# Antibody Fv design against a blue (type 1) copper domain-containing protein from Chloroflexota

Target: MKAGERVRIELHNGDGVTHDLALPGLGRQTPLVMGKESVTALTFTAEASGVYTYLCSVSGHRQAGMEGRLLVTP

Starting Fv, numbered sequentially along each chain: VH: EVQLVQSGAEVKEPGSSVKVSCKASGGNFRNYLISWVRQAPGQGLEWMGVITPLFGKTNYAQKFQGRVTITADESTTTVYMELSSLRSDDTALYYCARLLPITIYSESNPVPSQPWGQGTLVTVSS VL: AIRMTQSPSSLSASVGDRVTITCRASQSVGEFLNWYQQKPGKAPKVLIYGASLLNSGVPSRFSGSGSGTDFTLTISRLQPEDFATYYCQQYKFSVKSFGGGTKVEIK

The two are predicted to dock like this:
Amino acid sequence: MKAGERVRIELHNGDGVTHDLALPGLGRQTPLVMGKESVTALTFTAEASGVYTYLCSVSGHRQAGMEGRLLVTP
Amino acid sequence: EVQLVQSGAEVKEPGSSVKVSCKASGGNFRNYLISWVRQAPGQGLEWMGVITPLFGKTNYAQKFQGRVTITADESTTTVYMELSSLRSDDTALYYCARLLPITIYSESNPVPSQPWGQGTLVTVSS
Amino acid sequence: AIRMTQSPSSLSASVGDRVTITCRASQSVGEFLNWYQQKPGKAPKVLIYGASLLNSGVPSRFSGSGSGTDFTLTISRLQPEDFATYYCQQYKFSVKSFGGGTKVEIK
């Protein structure tokens, strides 16, 4: 994606396991998704180019592979 | 690119069970959500359940709770759906579909496709 | 479970027509609604994610709108390849409800 675009990140919790979605470099975090809800989302504008980490902050989930990088190009 | 290939058609007796496989190729199988959807002849789509192979966790539609079991084999990148106590109204085309647990949308970076398997026809004799 | 009511169940239209299909949820699903296209003998394909985001390769004549309980799929200039059955699906909640479908037929 390019700097200045609106970005939407969805986290899907179709199996009922508790998750959230955080982007520490942007200071953004969703509420926990649990119970009957199975999805949460963050919408933001990526103003600066760079690489942003996204992750699940629930203990052990990042280490289990719930993480990634968002590349923003100029 | 991810492809989902399902096992072949089956003809089953009432009261028996069927186990349909869905083999994923490409990508990182651990990170997939694999859901199952069926479609009876001439009818709409009916969601059955989902598994997250990474956590081994499942969630089933209430209608199928107690009759459906979804499992994953990471070594073969294959998901299985087993439906027990079959009856004639279980005759349907059964699909698997892959969803990523985290998806990113933007105007210049549209979502990756949501691949579906080719479907497996299960016929329960009357 | 959330009921998804799709209207109309079928419609007849001509090439070039503007087609509108609606989907109503029995309770709010936010913006968490997909639209699928299914042609006979084929698996469904996702057209629209998150109520309004076009899937890769979907022509711009398709658009989605709405949030909460009321959603609309619009085809601005119907093409011969658009004759199909269309389904909405909510994905806010654990059980992913589909609408009953809308069959779009040649008039």

All structures and interface effects here were computed, not measured.

## Trial 1: heavy L54F

Heavy L54, in CDR-H2, lay against target A64. Predicted affinity after L54F stood level with that of the starting design. The ring touched the same alanine, so its extra bulk apparently found nothing more to grip.

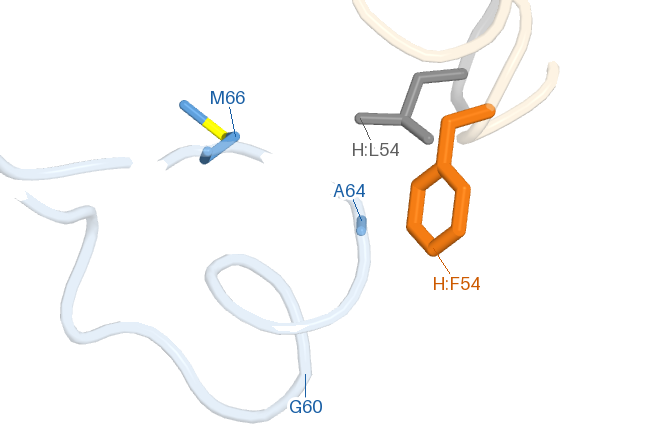
Heavy L54F near target G60, A64 and M66, with the old side chain gray, the new one orange and the target blue. Dashes in these pictures mark polar contacts in a single prediction; the text counts only contacts that most of the models share.

## Trial 2: heavy L99F

Heavy L99, in CDR-H3, rested on target H12. Relative to the starting design, L99F made the modelled interaction neither stronger nor weaker. The phenylalanine held no consistent contact, suggesting that this packing mattered little.

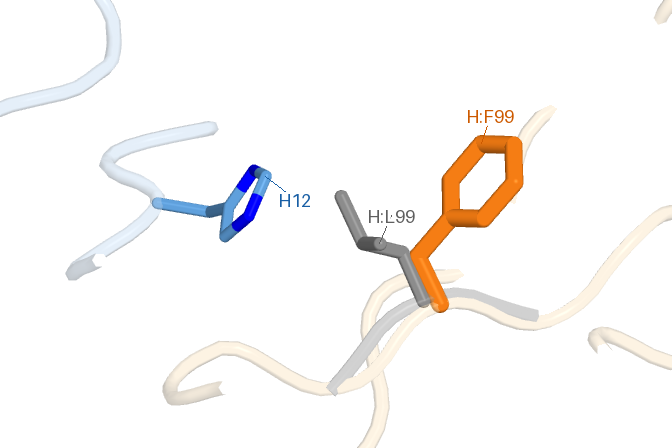
Heavy L99F beside target H12.

## Trial 3: heavy I104K, light S94H

Heavy I104 nestled among target M1, I9, Y54 and L70, while light S94 hydrogen-bonded to the backbone of target K36. Once both mutations were introduced, the predicted interaction weakened sharply. No reliable binding arrangement emerged. A charge on that hydrophobic patch or crowding by histidine could have been responsible.

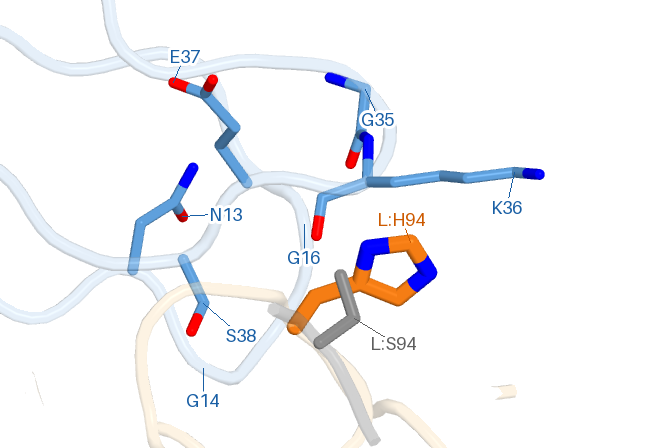
Light S94H near target G35, K36 and E37, overlaid on the earlier pose.

## Trial 4: heavy N59S

Heavy N59 hydrogen-bonded to the backbone of target G14 and touched target D15. Computed affinity after N59S matched that of the starting design. Serine only grazed G14, so the bond seemed dispensable, though new contacts between light Y49 and target E10 may have compensated.

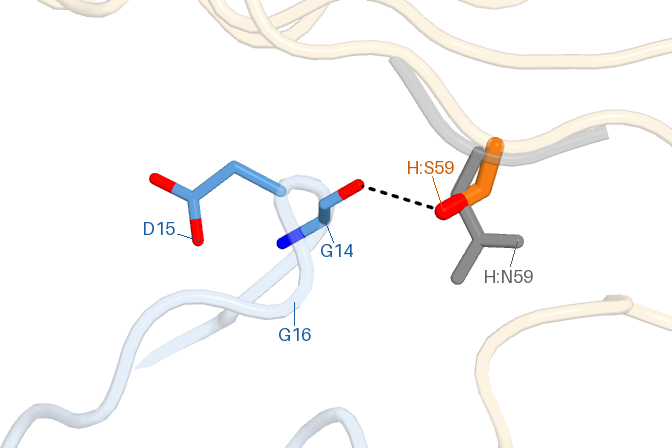
Heavy N59S beside target G14, D15 and G16.

## Trial 5: heavy N59I

Isoleucine replaced the same asparagine beside target G14 and D15. Relative to the starting design, N59I left predicted binding about the same. It packed against G14 while heavy T52 took over the backbone hydrogen bond, which may explain the tolerance.

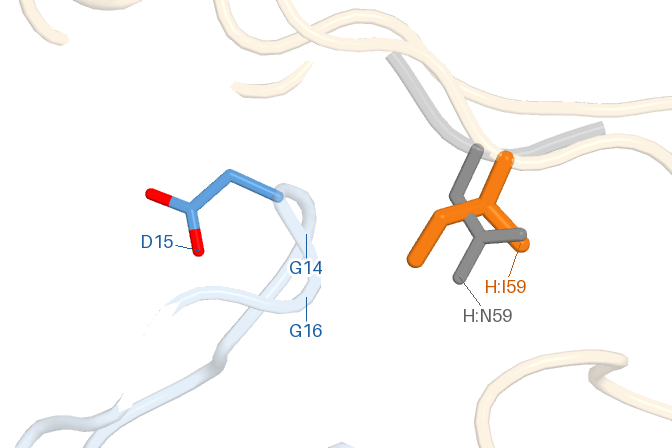
Heavy N59I beside target G14, D15 and G16.

## Trial 6: heavy K57W and Y105D, light S94Q and K96N

Heavy K57 touched target D15 and V17, and heavy Y105 lay across target R8 and E10. Light S94 and K96 hydrogen-bonded to target K36 and S38, respectively. With all four mutations, the modelled interaction weakened greatly. The complex could not be placed with confidence. Aspartate near E10 or a larger residue at light 94 were plausible causes, neither tested alone.

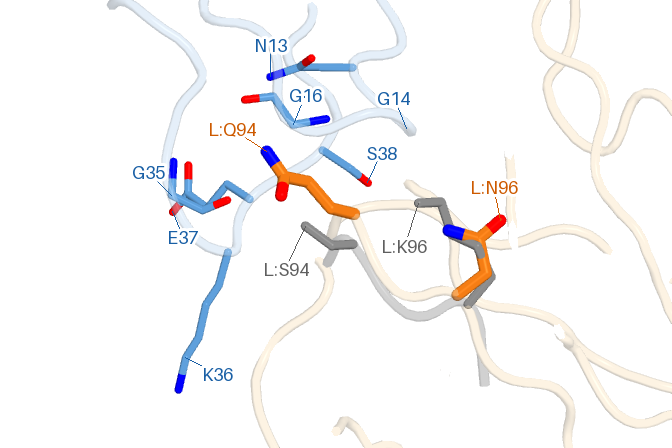
Light S94Q and K96N near target K36, E37 and S38, overlaid on the earlier pose.

## Trial 7: heavy P101K

Heavy P101, in CDR-H3, made only a backbone hydrogen bond with target H12. Predicted affinity after P101K stood above that of the starting design, making this the best design so far. Lysine kept that bond, added another to the H12 backbone, packed against target L11 and M66, and formed a salt bridge with target D15. Its reach and hydrogen-bonding tip, both lacking in proline, probably helped.

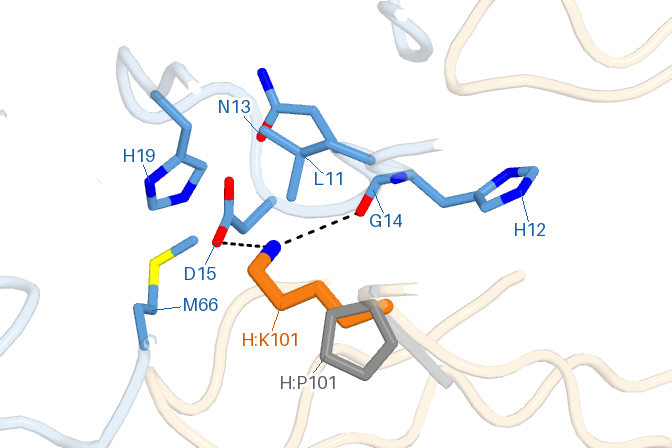
Heavy P101K among target L11, H12, D15 and M66.

## Trial 8: heavy I104L, light K92E

Heavy I104 now touched target I9 and Y54, and light K92 held target S38 through its backbone. Relative to the best design so far, the pair made no clear difference to computed binding. Leucine covered target M1, I9, Y54 and L70, and glutamate kept both S38 bonds. The charge reversal was probably tolerated because those bonds needed no particular side chain.

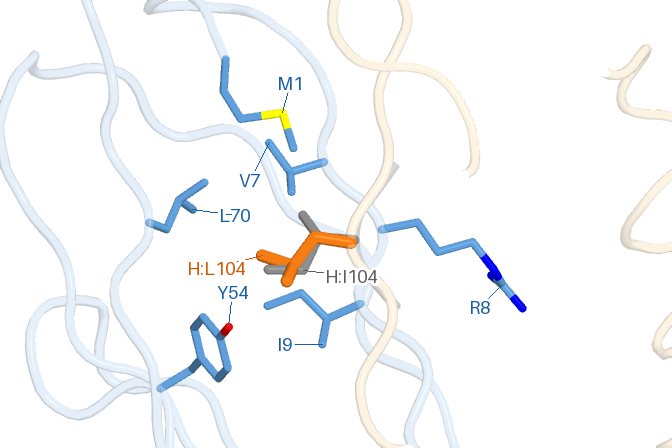
Heavy I104L among target M1, I9, Y54 and L70.

## Trial 9: heavy L99Y and I102G

Heavy L99 touched target H12, and heavy I102 sat against target L11, L21 and Y54. Once both were replaced, the predicted interaction weakened markedly. Tyrosine found no stable partner, glycine merely brushed target E10, and heavy K101 lost contacts. Since L99F had been tolerated, stripping the hydrophobic side chain from heavy 102 was the likelier cause, though it was not isolated.

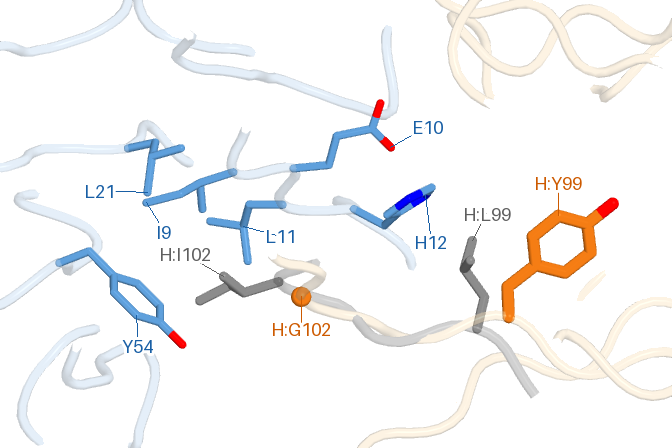
Heavy L99Y and I102G near target L11, H12, L21 and Y54.

## Trial 10: heavy N109W, light Y91L

Heavy N109 touched target M1. Light Y91 packed against target E10, H12 and V39 and hydrogen-bonded to E10 and S38. Modelled affinity after these mutations fell far below that of the best design so far. The binder's placement became uncertain, perhaps from losing the well-connected tyrosine or from tryptophan's bulk.

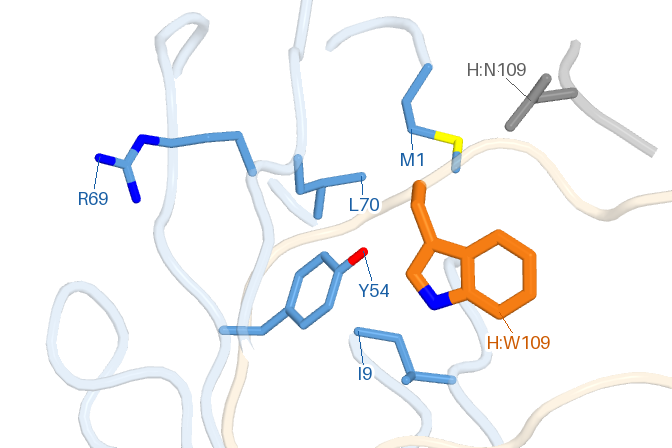
Heavy N109W near target M1, Y54 and L70, overlaid on the earlier pose.

## Trial 11: heavy L33N

Heavy L33, in CDR-H1, leaned on target H12. Relative to the best design so far, L33N made the predicted interaction neither stronger nor weaker and was not kept. Asparagine gained a hydrogen bond to the H12 backbone while the heavy K101 side chain lost one, apparently an even trade.

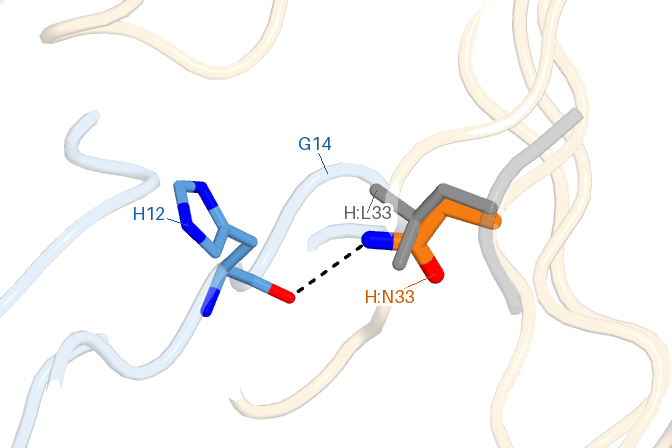
Heavy L33N beside target H12 and G14.

## Trial 12: heavy K101S and I102P

Heavy K101 engaged target L11, H12, D15 and M66, and heavy I102 touched target L11, L21 and Y54. With both mutations, the computed interaction persisted largely unaltered. Serine still bonded to the H12 backbone, and proline still covered L21 and Y54. Those contacts may have mattered more than the lost D15 salt bridge.

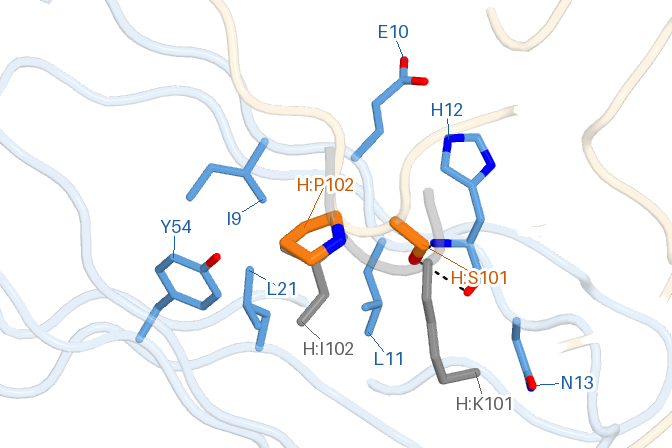
Heavy K101S and I102P near target H12, L21 and Y54.

## Trial 13: heavy T52Y, I104Q and Y105N, light F93Q

Heavy T52 touched target D15, heavy I104 target I9 and Y54, and heavy Y105 target R8 and E10. Light F93 lay on target K36 and E37. Predicted affinity after all four mutations stood level with that of the best design so far. Heavy Y52 still met D15, and heavy Q104 touched target M1 and bonded to the target R69 backbone. Backbone bonds from heavy N105 to R8 and light Q93 to target S38 survived, and added CDR-H2 contacts may have offset the lost packing.

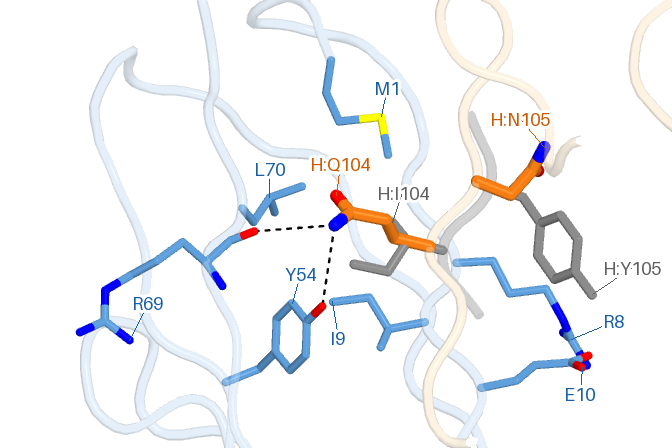
Heavy I104Q and Y105N near target M1, R8, E10 and R69.

## Trial 14: heavy I102V and S108K

Heavy I102 packed against target L11, L21 and Y54, and heavy S108 hydrogen-bonded to target E5. Relative to the best design so far, the pair left modelled binding essentially unchanged. Valine covered target I9, L21 and Y54, apparently supplying enough hydrophobic surface. Lysine touched E5 without forming a salt bridge.

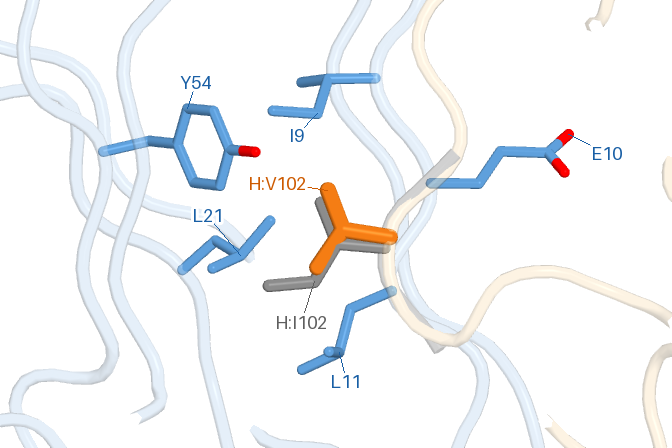
Heavy I102V among target I9, L21 and Y54.

## Trial 15: heavy T103Q

Heavy T103 paired its backbone with that of target E10. Once T103Q was introduced, the predicted interaction held steady. Glutamine preserved the pairing and also touched target H12, evidently too small an addition to matter.

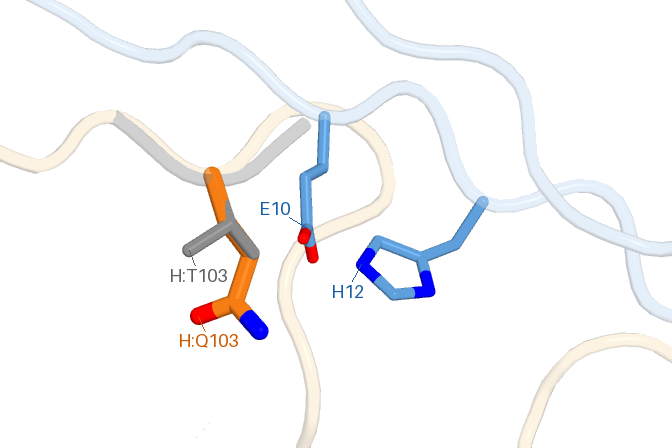
Heavy T103Q beside target E10 and H12.

## Trial 16: heavy N109D, light K96R

Heavy N109 touched target M1, and light K96 by now only skimmed target S38. Computed affinity after both mutations stood above that of the best design so far, and both were carried forward. Aspartate hydrogen-bonded to the M1 backbone, while arginine lightly touched target H12 and S38. Heavy S108 gained a bond to the target K2 backbone, and light K92 a salt bridge with target E37. These polar contacts may have helped, but neither mutation could be credited alone.

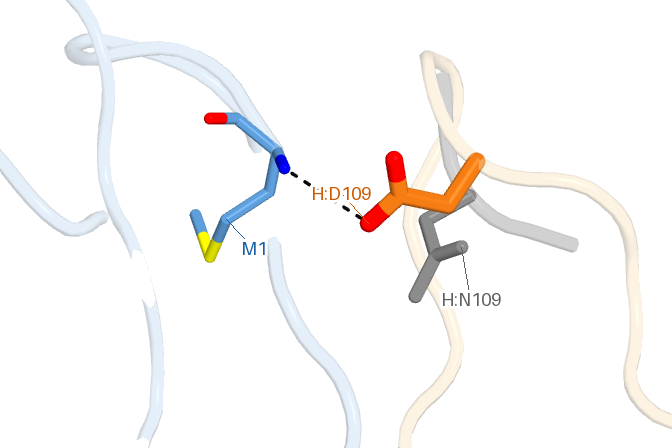
Heavy N109D beside target M1.

## Trial 17: heavy L33N, T52S, T103I and D109E

Heavy L33, T52, T103 and D109 contacted target H12, D15, E10 and M1, respectively. Relative to the best design so far, the four mutations made the predicted interaction stronger, and all were kept. N33 bonded to the H12 backbone, S52 stayed against D15, I103 added packing on H12 to its E10 bond, and E109 rested on M1. Closer packing around H12 may have contributed, but several polar contacts were also lost, leaving the cause unclear.

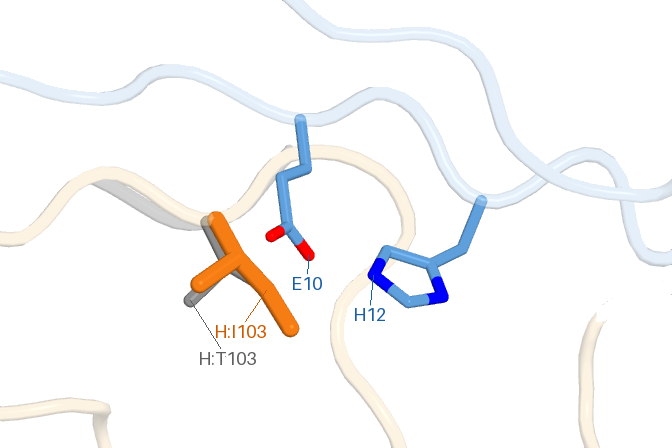
Heavy T103I beside target E10 and H12.

## Final design and what the target wants

The trial 17 design was the overall best, with a confidently modelled interface and predicted binding far stronger than at the start. It carried heavy L33N, T52S, P101K, T103I and N109E, plus light K96R.

Final sequence: VH: EVQLVQSGAEVKEPGSSVKVSCKASGGNFRNYNISWVRQAPGQGLEWMGVISPLFGKTNYAQKFQGRVTITADESTTTVYMELSSLRSDDTALYYCARLLKIIIYSESEPVPSQPWGQGTLVTVSS VL: AIRMTQSPSSLSASVGDRVTITCRASQSVGEFLNWYQQKPGKAPKVLIYGASLLNSGVPSRFSGSGSGTDFTLTISRLQPEDFATYYCQQYKFSVRSFGGGTKVEIK

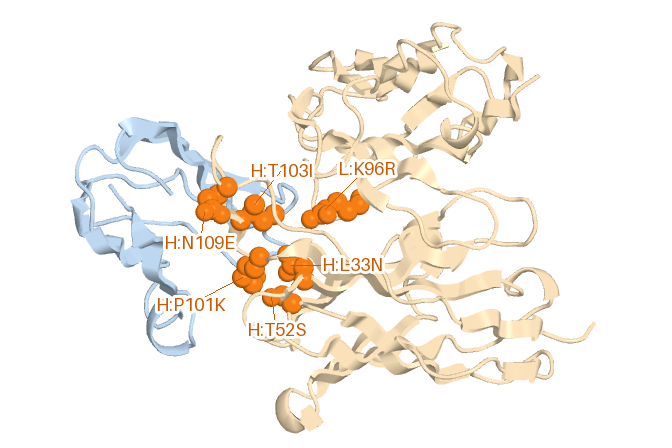
The final complex, with the target pale blue, the binder pale orange and side chains changed from the start as orange spheres.

The predictions favored a CDR-H3 running along the target's strand, with heavy 101, 103 and 105 pairing their backbones with target H12, E10 and R8. Lysine at heavy 101, reaching target D15, was the only single mutation to improve predicted binding, although serine held up alongside a proline at 102.

Heavy 102 suited a nonpolar side chain (isoleucine, valine or proline) against target L21 and Y54. Heavy 104 accepted isoleucine, leucine or uncharged glutamine near target M1. Acidic residues at heavy 109 featured in two improvements, always with other mutations. In CDR-L3, the favored designs kept light Y91, the backbone bonds to target S38 and a small serine at 94 beside target K36. Heavy 52, 54 and 59 were permissive.

The models argued for caution with glycine at heavy 102, lysine at 104, aspartate at 105 and tryptophan at 109, and with enlarging light S94 or replacing light Y91. Each appeared only in combination, so these remained suspects rather than established causes.